The target is uncharacterized FAD-binding protein C1783.01 from Schizosaccharomyces pombe.

Target sequence, whose residues carry no prefix: YGIFAAPILDVRVLTNPGAVKRTYNLCLDISKYPLLEGKDWKIGGSFGIMPPNSDAEVLHLAHLLKIPQHELYVTKVLRTNGGRWPTIWGEDKPRCLYTSLYHIFKWCSDFISKPPTKSLIRLLAEHTLNPVEKSVLLALSDFRQDESYCRICTQSCVTLPDILEAFPSCHPPVDHLISALPQLMPRWYSISNDPSLANKRLEMAFTVQEYHSPNGQSRTGICTGFLEDLALAFLKARHDGSLANKKFTVPMFRGVQQNPFAK

Starting antibody Fv, numbered sequentially along its heavy (H:) and light (L:) chains: VH: EVQLVQSGAEVKKPGESLRISCKGSGYSFTDYWMHWVRQAPGQGLEWMGGIYPGDSDTGYNQKFKGRVTISADKSISTAYLQWSSLKASDTAMYYCARGGYDFWKGSYPFDYWGQGTLVTVSS VL: AIQLTQSPSSLSASVGDRVTITCSATSSVRYMHWYLQKPGQSPQLLIYDASNRATGVPDRFSGSGSGTDFTLKISRVEAEDVGVYYCQQYRSYPLTFGQGTKVEIK

Structure prediction before any mutation:
């Protein structure tokens, strides 16, 4: 179940300029994907992509948390309980993870695609210095009622950065924060060709998912935004004639053949 | 070595304006909170407010809100405490103190203090 | 505002005595810090996060406590320990100090 860095061979824009939605076709080179005997690719099958958070979002979060930029890249030793830290599948045994806050926020923590949990909001409230701000966060995290949480957090597509901006006296300890954040999960896509019959390439299509922040700013979904950035960079490199000097890869893995949690 | 050097003693009359300063050296000025603490004659310590110079985030003790302005000039690593109109009750020693920021654990003791600026306001 | 009440307000000790100072908060406090202001000097950090000694602080100083009740102890007081001791909370604005405990050495 290793993550494979699949090179992009080609990009086609499937929607006309000025269309409401943006849809792309990617052609990926899977010739070097390690397959087990008897397991092969199927048309209409699925595969997973592990999307990272953008560098802009990681740096923005670090700024909101008041993490000095050089500290973001310092290697730390973190102990896992298995199954949580940067794996698709659960692990049976605890291990030490040698990593940086940058890597954790880039590849491991989902602070964008899901609203903060009530448990996370309670942690934020406990570390909020302004009593008025704290009382609002406590109300949002109240387990006895969901009205405020649903209206503000889920229906308005609120993210952790949005809360940190709205509550400037909130200074949560980073070690507790990374323990409370959900793990980035893969996004699943359908295979639109039969790679076993063709030159060991995989074709897929995706439509950019757009959302609006509470202040009305347009946002893209983590995975489709990541894929669009790669697609546009590939197209620019092809137009500029620099494609041979650059490598564009999608971190992907084949769809699961059996229950991934059966341990 | 970390040092906080404050401006000199001030003698003022009620109604005058004043700005006192605290220059931080020996550390990354923009990465740490800077706080102002008041000590009236013969009295204890009283937190007035603080600033994070990296983004100008500020927190005030409500008692002093509207009475003072806390600011910083990160180009010269200097924090300021300013009154637009002094009162006799503003007679006190004023300290700046660095908030020892540990973002990992969320701990912020006042680990380094300036020498103090005595402000005397009398008619 | 979280009020911090120190006990005693003042004390007189002989060199070698054990000194105990308490700080009680009106609400639970995560991080309690302790400072010493020697005569004519700026305050200096002694203990942070209830129990950790600041750099250069002798091991005769110790702190303990959690929740609303915190304690600073000097195991064998020395003449240089004279001054006013303050506890301080960093839980909510306004940040507050205790009223102080004056320690005199005979």
């Amino acid at each position: 179940y290793g993550i494979f860095a699949a090179p992009i061979l080609d990009v086609r824009v499937l929607t006309n300029p000025g269309a409401v939605k943006r849809t792309y076709n990617l052609c990926l080179d899977i010739s070097k994907y390690p397959l087990l005997e008897g397991k092969d690719w199927k048309i209409g099958g699925s595969f997973g992509i592990m999307p990272p958070n953008s560098d802009a979002e990681v740096l923005h979060l670090a700024h909101l948390l008041k993490i000095p930029q050089h500290e973001l890249y310092v290697t730390k030793v973190l102990r896992t309980n298995g199954g949580r830290w940067p794996t698709i599948w659960g692990e049976d045994k605890p291990r030490c993870l040698y990593t940086s806050l940058y890597h954790i926020f880039k590849w491991c923590s989902d602070f964008i695609s899901k609203p903060p949990t009530k448990s996370l909001i309670r942690l934020l409230a406990e570390h909020t210095l302004n009593p008025v701000e704290k009382s609002v966060l406590l109300a949002l995290s109240d387990f006895r009622q969901d009205e405020s949480y649903c209206r503000i957090c889920t229906q308005s597509c609120v993210t952790l950065p949005d809360i940190l901006e709205a509550f400037p006296s909130c200074h949560p300890p980073v070690d507790h924060l990374i323990s409370a954040l959900p793990q980035l999960m893969p996004r699943w896509y359908s295979i639109s060709n039969d790679p076993s019959l063709a030159n060991k390439r995989l074709e897929m299509a995706f439509t950019v998912q757009e959302y609006h922040s509470p202040n009305g700013q347009s946002r893209t979904g983590i995975c489709t935004g990541f894929l669009e950035d790669l697609a546009l960079a590939f197209l620019k490199a092809r137009h500029d004639g620099s494609l041979a000097n650059k490598k564009f890869t999608v971190p992907m893995f084949r769809g699961v053949q059996q229950n991934p949690f059966a341990k | 070595e970390v040092q906080l050097v404050q401006s000199g003693a001030e003698v003022k009359k009620p109604g005058e304006s004043l700005r006192i300063s605290c220059k931080g050296s020996g550390y990354s000025f923009t990465d740490y909170w800077m706080h102002w603490v008041r000590q009236a004659p013969g009295q204890g310590l009283e937190w007035m407010g603080g600033i994070y110079p990296g983004d100008s985030d500020t927190g005030y003790n409500q008692k002093f809100k509207g009475r003072v302005t806390i600011s910083a000039d990160k180009s010269i690593s200097t924090a300021y405490l300013q009154w637009s109109s002094l009162k006799a009750s503003d007679t006190a020693m004023y300290y700046c103190a660095r908030g020892g920021y540990d973002f990992w654990k969320g701990s912020y003791p006042f680990d380094y203090w300036g020498q103090g600026t005595l402000v005397t306001v009398s008619s | 505002a979280i009020q911090l009440t120190q006990s005693p307000s003042s004390l007189s000790a002989s060199v070698g005595d054990r000194v105990t100072i308490t700080c009680s908060a009106t609400s639970s406090v995560r991080y309690m810090h302790w400072y010493l202001q020697k005569p004519g000097q700026s305050p200096q950090l002694l203990i942070y996060d209830a129990s950790n000694r600041a750099t250069g602080v002798p091991d005769r100083f110790s702190g303990s406590g959690s929740g609303t009740d915190f304690t600073l102890k000097i195991s064998r007081v020395e003449a240089e320990d004279v001054g006013v001791y303050y506890c301080q909370q960093y839980r909510s604005y306004p940040l507050t100090f205790g009223q102080g405990t004056k320690v005199e050495i005979k």

Every structure and outcome here comes from computation, and none has been measured in the laboratory.

Q: In CDR-H3, H:Phe103 rests against the target's Ile67, Pro68, Glu71, Leu101 and Val174, while H:Gly99 has no lasting contact. What do H:G99L and H:F103Y do together?

A: The variant is probably a poorer predicted binder, so the starting design remains the parent. H:Tyr103 keeps those neighbours and adds hydrogen bonds to Glu71 and Lys76. These contacts do not explain the result, and either change could be responsible.

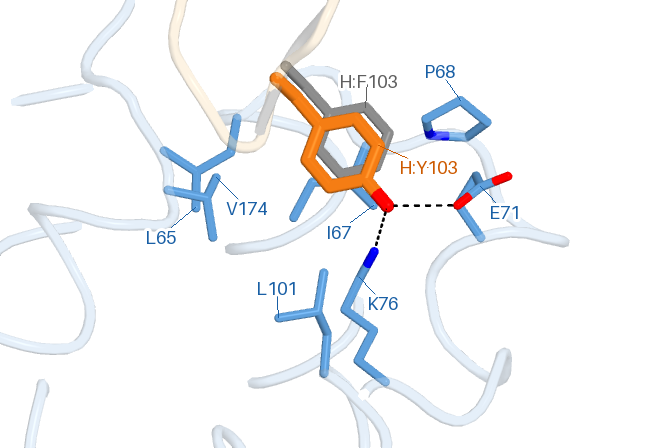
H:F103Y, with the old side chain gray, the new one orange, and target residues including Glu71, Lys76 and Val174 blue. The close-ups each come from a single predicted structure, whose polar contacts are dashed; the description keeps to bonds found in a majority of the models.

Q: L:Arg91 in CDR-L3 sits near Lys134, another positive charge, and H:Gly54 in CDR-H2 has no regular partner. How do H:G54D and L:R91S fare?

A: Predicted binding is about the same, and neither change is kept. H:Asp54 hydrogen-bonds to His63, L:Ser91 grazes Thr128 and Leu129, and H:Tyr101 now meets Glu71. Any relief from charge repulsion appears small or offset.

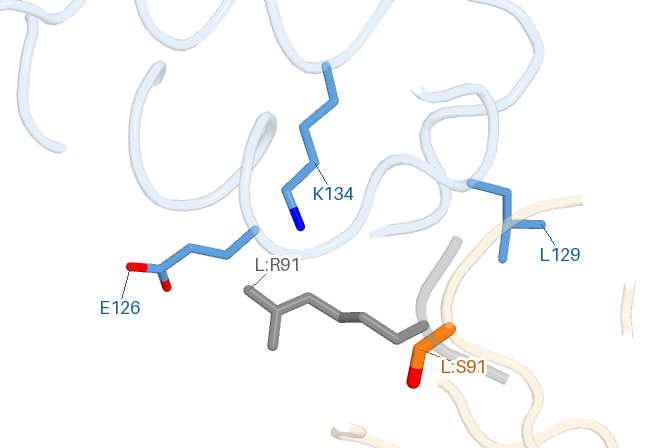
L:R91S beside the target's Glu126, Leu129 and Lys134.

Q: H:Trp104 in CDR-H3 nestles among Lys76, Leu78, Leu101, Val174, Asp175 and Ile178. What follows from H:W104F alone?

A: This is probably a poorer predicted binder, and the parent stays. Phenylalanine preserves the backbone hydrogen bonds to Val174 and Asp175 but loses Lys76 and Ile178, while L:Tyr31 gains a hydrogen bond to His127. In this pose, the smaller ring may fill the site less well.

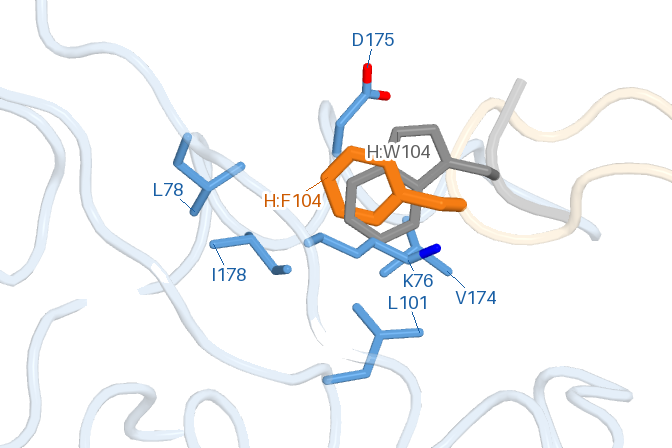
H:W104F among the target's Lys76, Leu78, Leu101 and Ile178.

Q: H:Gly50 in CDR-H2 makes no consistent contact, and H:Phe103 lies by Ile67, Leu101 and Val174. What if H:G50I accompanies H:F103Y?

A: The result is a far poorer predicted binder and is set aside. It cannot be placed reliably on the target, so no contacts are available to explain why.

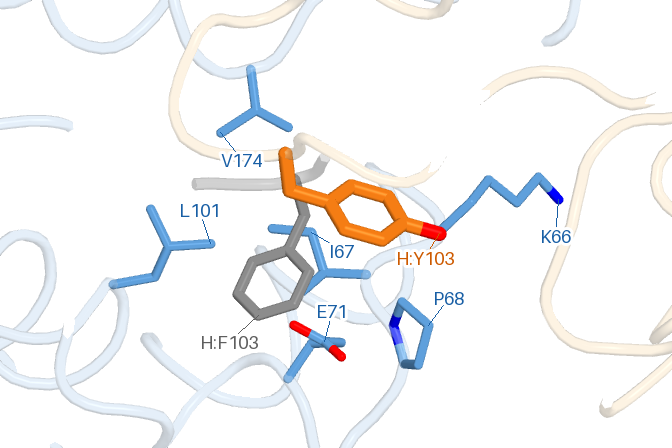
H:F103Y near the target's Ile67, Leu101 and Val174, with the parent overlaid on the variant's pose.

Q: And H:G50I by itself, replacing that same glycine with no target partner?

A: Again we get a far poorer predicted binder with an uncertain pose, and the parent stands. In this background isoleucine alone is enough to do the harm, perhaps because its branched bulk does not suit the starting arrangement.

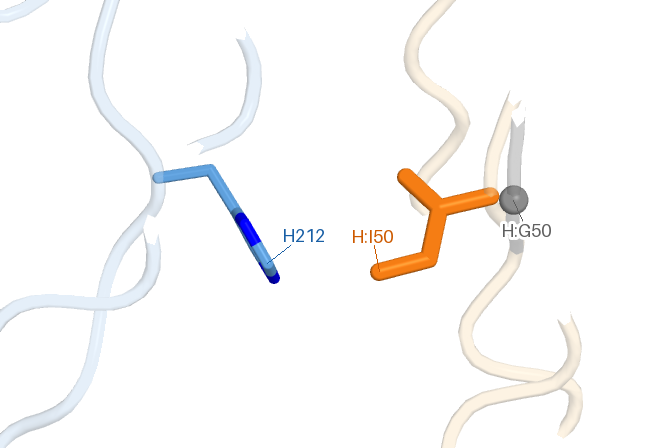
H:G50I and the target's His212, with the parent overlaid on the variant's pose.

Q: Now take H:G50I, H:F103Y, H:W104L and L:R91S. They replace that glycine, the two rings against Leu101 and Val174, and the arginine near Lys134. What would you expect?

A: The combination is a better predicted binder, and all four changes pass into the new parent. The pose shifts. H:Ile50 lies against Leu129, H:Tyr103 hydrogen-bonds to the backbones of Lys66 and Asp175, H:Leu104 touches Lys76 and Leu101, and L:Ser91 makes a backbone hydrogen bond with His127. Elsewhere, H:Asp102 forms a salt bridge with Lys76, H:Gln62 reaches Pro131, and L:Arg30 trades packing against His127 for His176.

Since the first two changes fare badly as a pair, H:W104L, L:R91S or both make the difference. A smaller residue at H:104 may permit a shift that gives the isoleucine room.

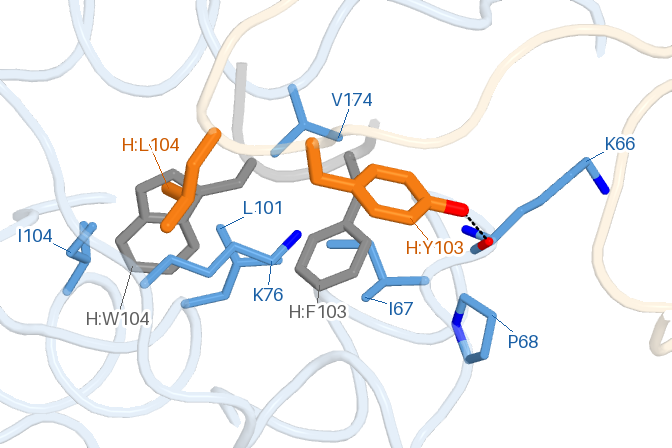
H:F103Y and H:W104L near the target's Lys66, Lys76 and Leu101, with the parent overlaid on the variant's pose.

Q: In this parent, H:Tyr52 holds Lys66, H:Tyr101 lies on Pro68 and Glu71, and L:Tyr31 in CDR-L1 meets Pro173 and Asp175. H:Gly59 brushes Leu129, and H:Tyr108 skims Pro172 to Val174. What comes of H:Y52W, H:G59I, H:Y101K, H:Y108L and L:Y31V?

A: They give a far poorer predicted binder, with no dependable pose, and are dropped. Replacing four tyrosines plausibly costs packing and hydrogen bonds, but no single change can be blamed.

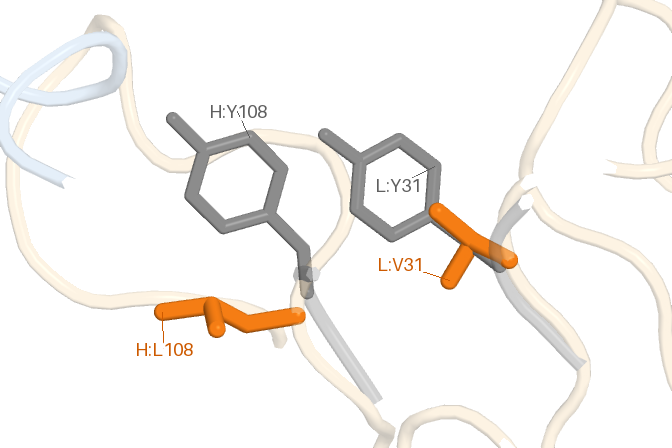
L:Y31V and H:Y108L, with the parent overlaid on the variant's pose and no target residue near enough to draw.

Q: H:Tyr101 and H:Tyr108 sit as before, H:Leu104 touches Lys76 and Leu101, and neither H:Gly99 nor L:Arg53 in CDR-L2 has a steady partner. What about H:G99L, H:Y101R, H:L104W, H:Y108W and L:R53K?

A: A better predicted binder emerges and becomes the parent. H:Arg101 forms a salt bridge with Glu71. H:Trp104 spreads across Lys76, Leu78, Trp85, Thr99, Ser100, Leu101 and Ile104, while H:Trp108 covers Pro173 and Val174 and hydrogen-bonds to Asp175. H:Leu99 and L:Lys53 stay out of contact. Charge pairing and fuller packing may outweigh the loss of the H:Asp102 salt bridge, though their shares cannot be separated.

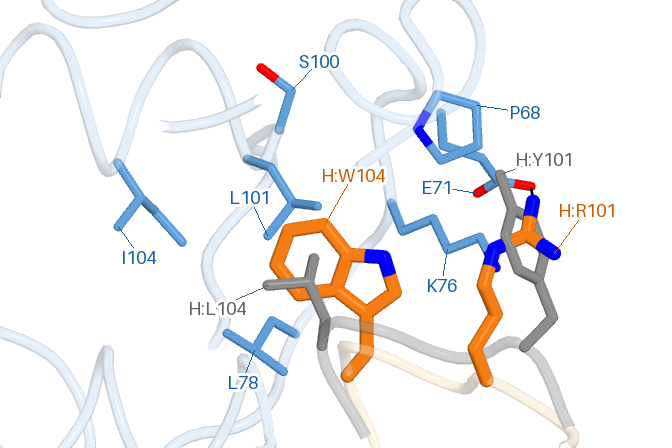
H:L104W and H:Y101R with the target's Glu71, Lys76, Leu78 and Leu101.

Q: H:Trp108 now contacts Pro173, Val174 and Asp175, whereas H:Lys105 and L:Lys53 hold nothing on the target. Where do H:K105Y, H:W108Y and L:K53R lead?

A: To a comparable predicted binder, so the parent is unchanged. H:Tyr105 reaches Leu78, and H:Tyr108 keeps Pro173 while hydrogen-bonding to the Val174 backbone. Either aromatic residue seems to serve at H:108.

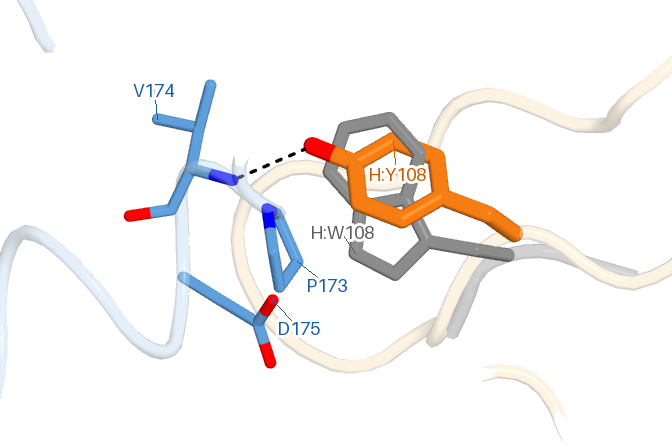
H:W108Y beside the target's Pro173, Val174 and Asp175.

Q: H:Arg101 pairs with Glu71, and H:Trp104 occupies the patch around Leu78 and Leu101. L:Tyr93 in CDR-L3 leans on His127 and Leu129. What happens with H:R101N, H:W104Q and L:Y93D?

A: This variant is a far poorer predicted binder and is discarded. Its placement is uncertain, but losing a charge pair while swapping two rings for polar groups beside leucines is a likely cause.

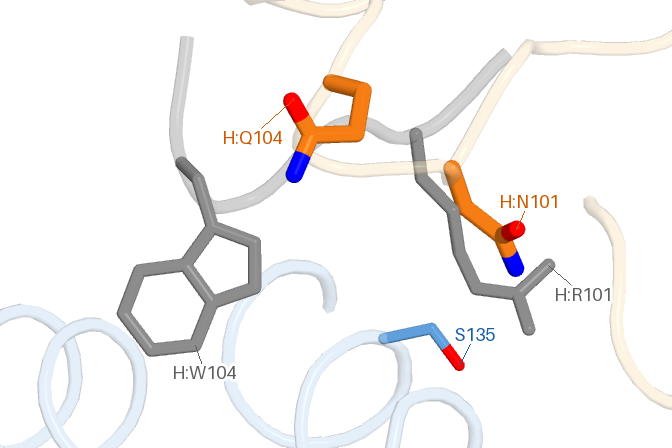
H:W104Q and H:R101N with the target's Ser135, the parent overlaid on the variant's pose.

Q: H:Gly59 grazes Leu129, H:Trp104 sits on its patch, L:Arg30 contacts His176 near Arg84, and L:Ser92 hydrogen-bonds to Glu126. How do H:G59E, H:W104E, L:R30H and L:S92R turn out?

A: They make a far poorer predicted binder that finds no settled pose, and none is kept. Burying glutamate among nonpolar side chains could be costly at H:104, although the other changes may contribute.

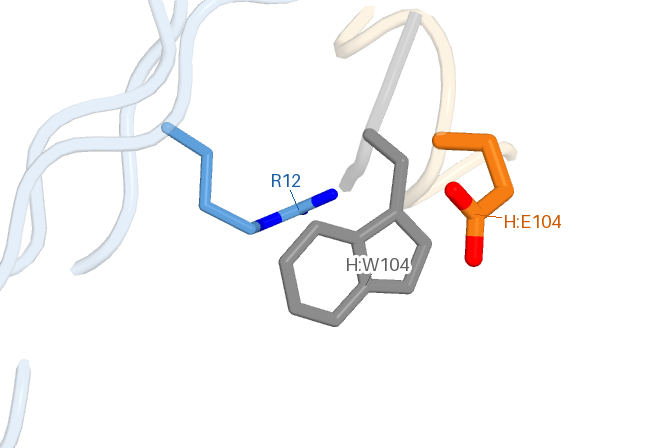
H:W104E and the target's Arg12, with the parent overlaid on the variant's pose.

Q: With H:Trp104 against Leu78 and Leu101, H:Trp108 against Pro173 and Val174, and H:Lys105 and L:Lys53 still free, what do H:W104F, H:K105R, H:W108Y and L:K53R bring?

A: The variant is a better predicted binder and takes over as parent. H:Phe104 keeps all of tryptophan's neighbours except Trp85. H:Tyr108 rests on Pro173 and hydrogen-bonds to the Val174 backbone and to both backbone and side chain of Asp175, which H:Arg105 only brushes.

The last two changes also appear in the neutral variant with H:K105Y, which points toward H:W104F or H:K105R without isolating either. H:W104F is probably unfavorable in the starting design, but the ring now has partly different neighbours that may suit its size.

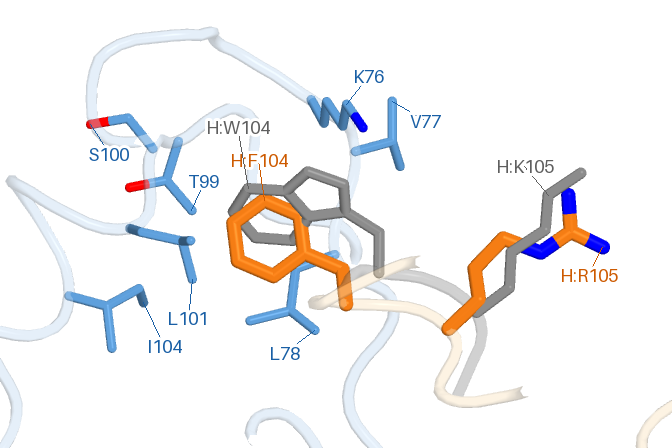
H:W104F and H:K105R with the target's Lys76, Leu78, Leu101 and Ile104.

Q: L:Tyr31 lies against Pro173 and hydrogen-bonds to Asp175. What does L:Y31S do alone?

A: Predicted binding hardly moves, and the parent keeps its tyrosine. Serine only skims His176, but the H:Gly106 backbone bonds to Asp175, and L:Arg30 gains Leu123 and a salt bridge with Glu126 as L:Ser92 releases that glutamate. These rearrangements may compensate for the missing ring.

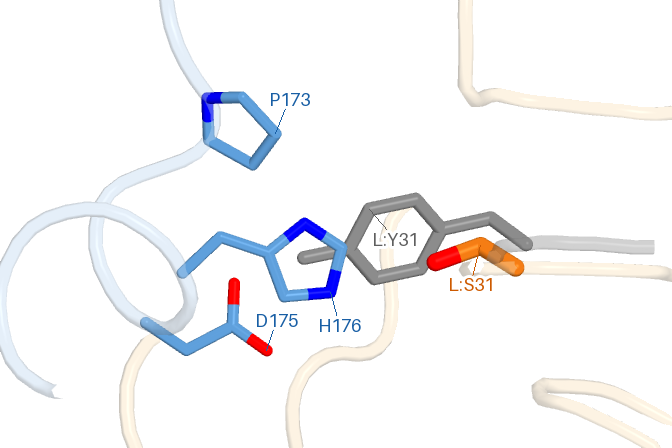
L:Y31S beside the target's Pro173, Asp175 and His176.

Q: H:Phe104 sits among Leu78, Leu101 and Ile104, and L:Tyr93 against His127 and Leu129. What is the effect of H:F104S with L:Y93S?

A: The pair yields a far poorer predicted binder, with no trustworthy pose, and is not kept. Serine is presumably too small and polar to replace the packing of one or both rings.

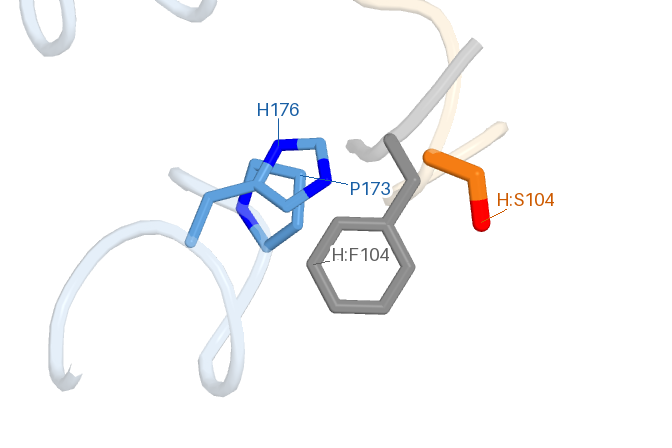
H:F104S near the target's Pro173 and His176, with the parent overlaid on the variant's pose.

The best design overall is the standing parent, a far better predicted binder than the start, with a confidently modelled interface. It carries H:G50I, H:G99L, H:Y101R, H:F103Y, H:W104F, H:K105R and L:R91S.

Final sequence: VH: EVQLVQSGAEVKKPGESLRISCKGSGYSFTDYWMHWVRQAPGQGLEWMGIIYPGDSDTGYNQKFKGRVTISADKSISTAYLQWSSLKASDTAMYYCARLGRDYFRGSYPFDYWGQGTLVTVSS VL: AIQLTQSPSSLSASVGDRVTITCSATSSVRYMHWYLQKPGQSPQLLIYDASNRATGVPDRFSGSGSGTDFTLKISRVEAEDVGVYYCQQYSSYPLTFGQGTKVEIK

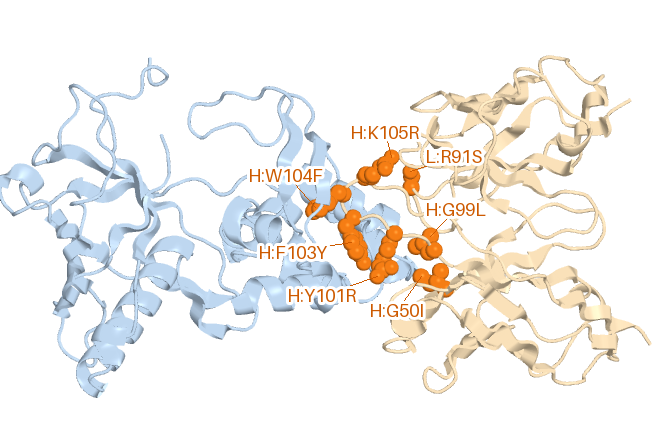
The whole final complex, with the target pale blue, the binder pale orange, and side chains that differ from the start as orange spheres.

For this target, the predictions favor an aromatic CDR-H3: H:Tyr103 against Ile67, Leu101 and Val174, a hydrophobic ring at H:104 against Leu78, Leu101 and Ile104, and a ring that can hydrogen-bond at H:108, beside Pro173 and Asp175. Complementary charges surround this core, with H:Arg101 facing Glu71, and H:Asp55 and H:Asp57 facing Lys66. A second patch around Leu129 takes H:Trp47, H:Ile50 and L:Tyr93, while L:31 tolerates a small side chain.

The predictions disfavor variants with a polar or charged residue at H:104 or without the ring at L:93, although those changes always come with others. They also disfavor isoleucine at H:50 on its own in the starting design, so a side chain is best judged together with its neighbours and the pose they produce.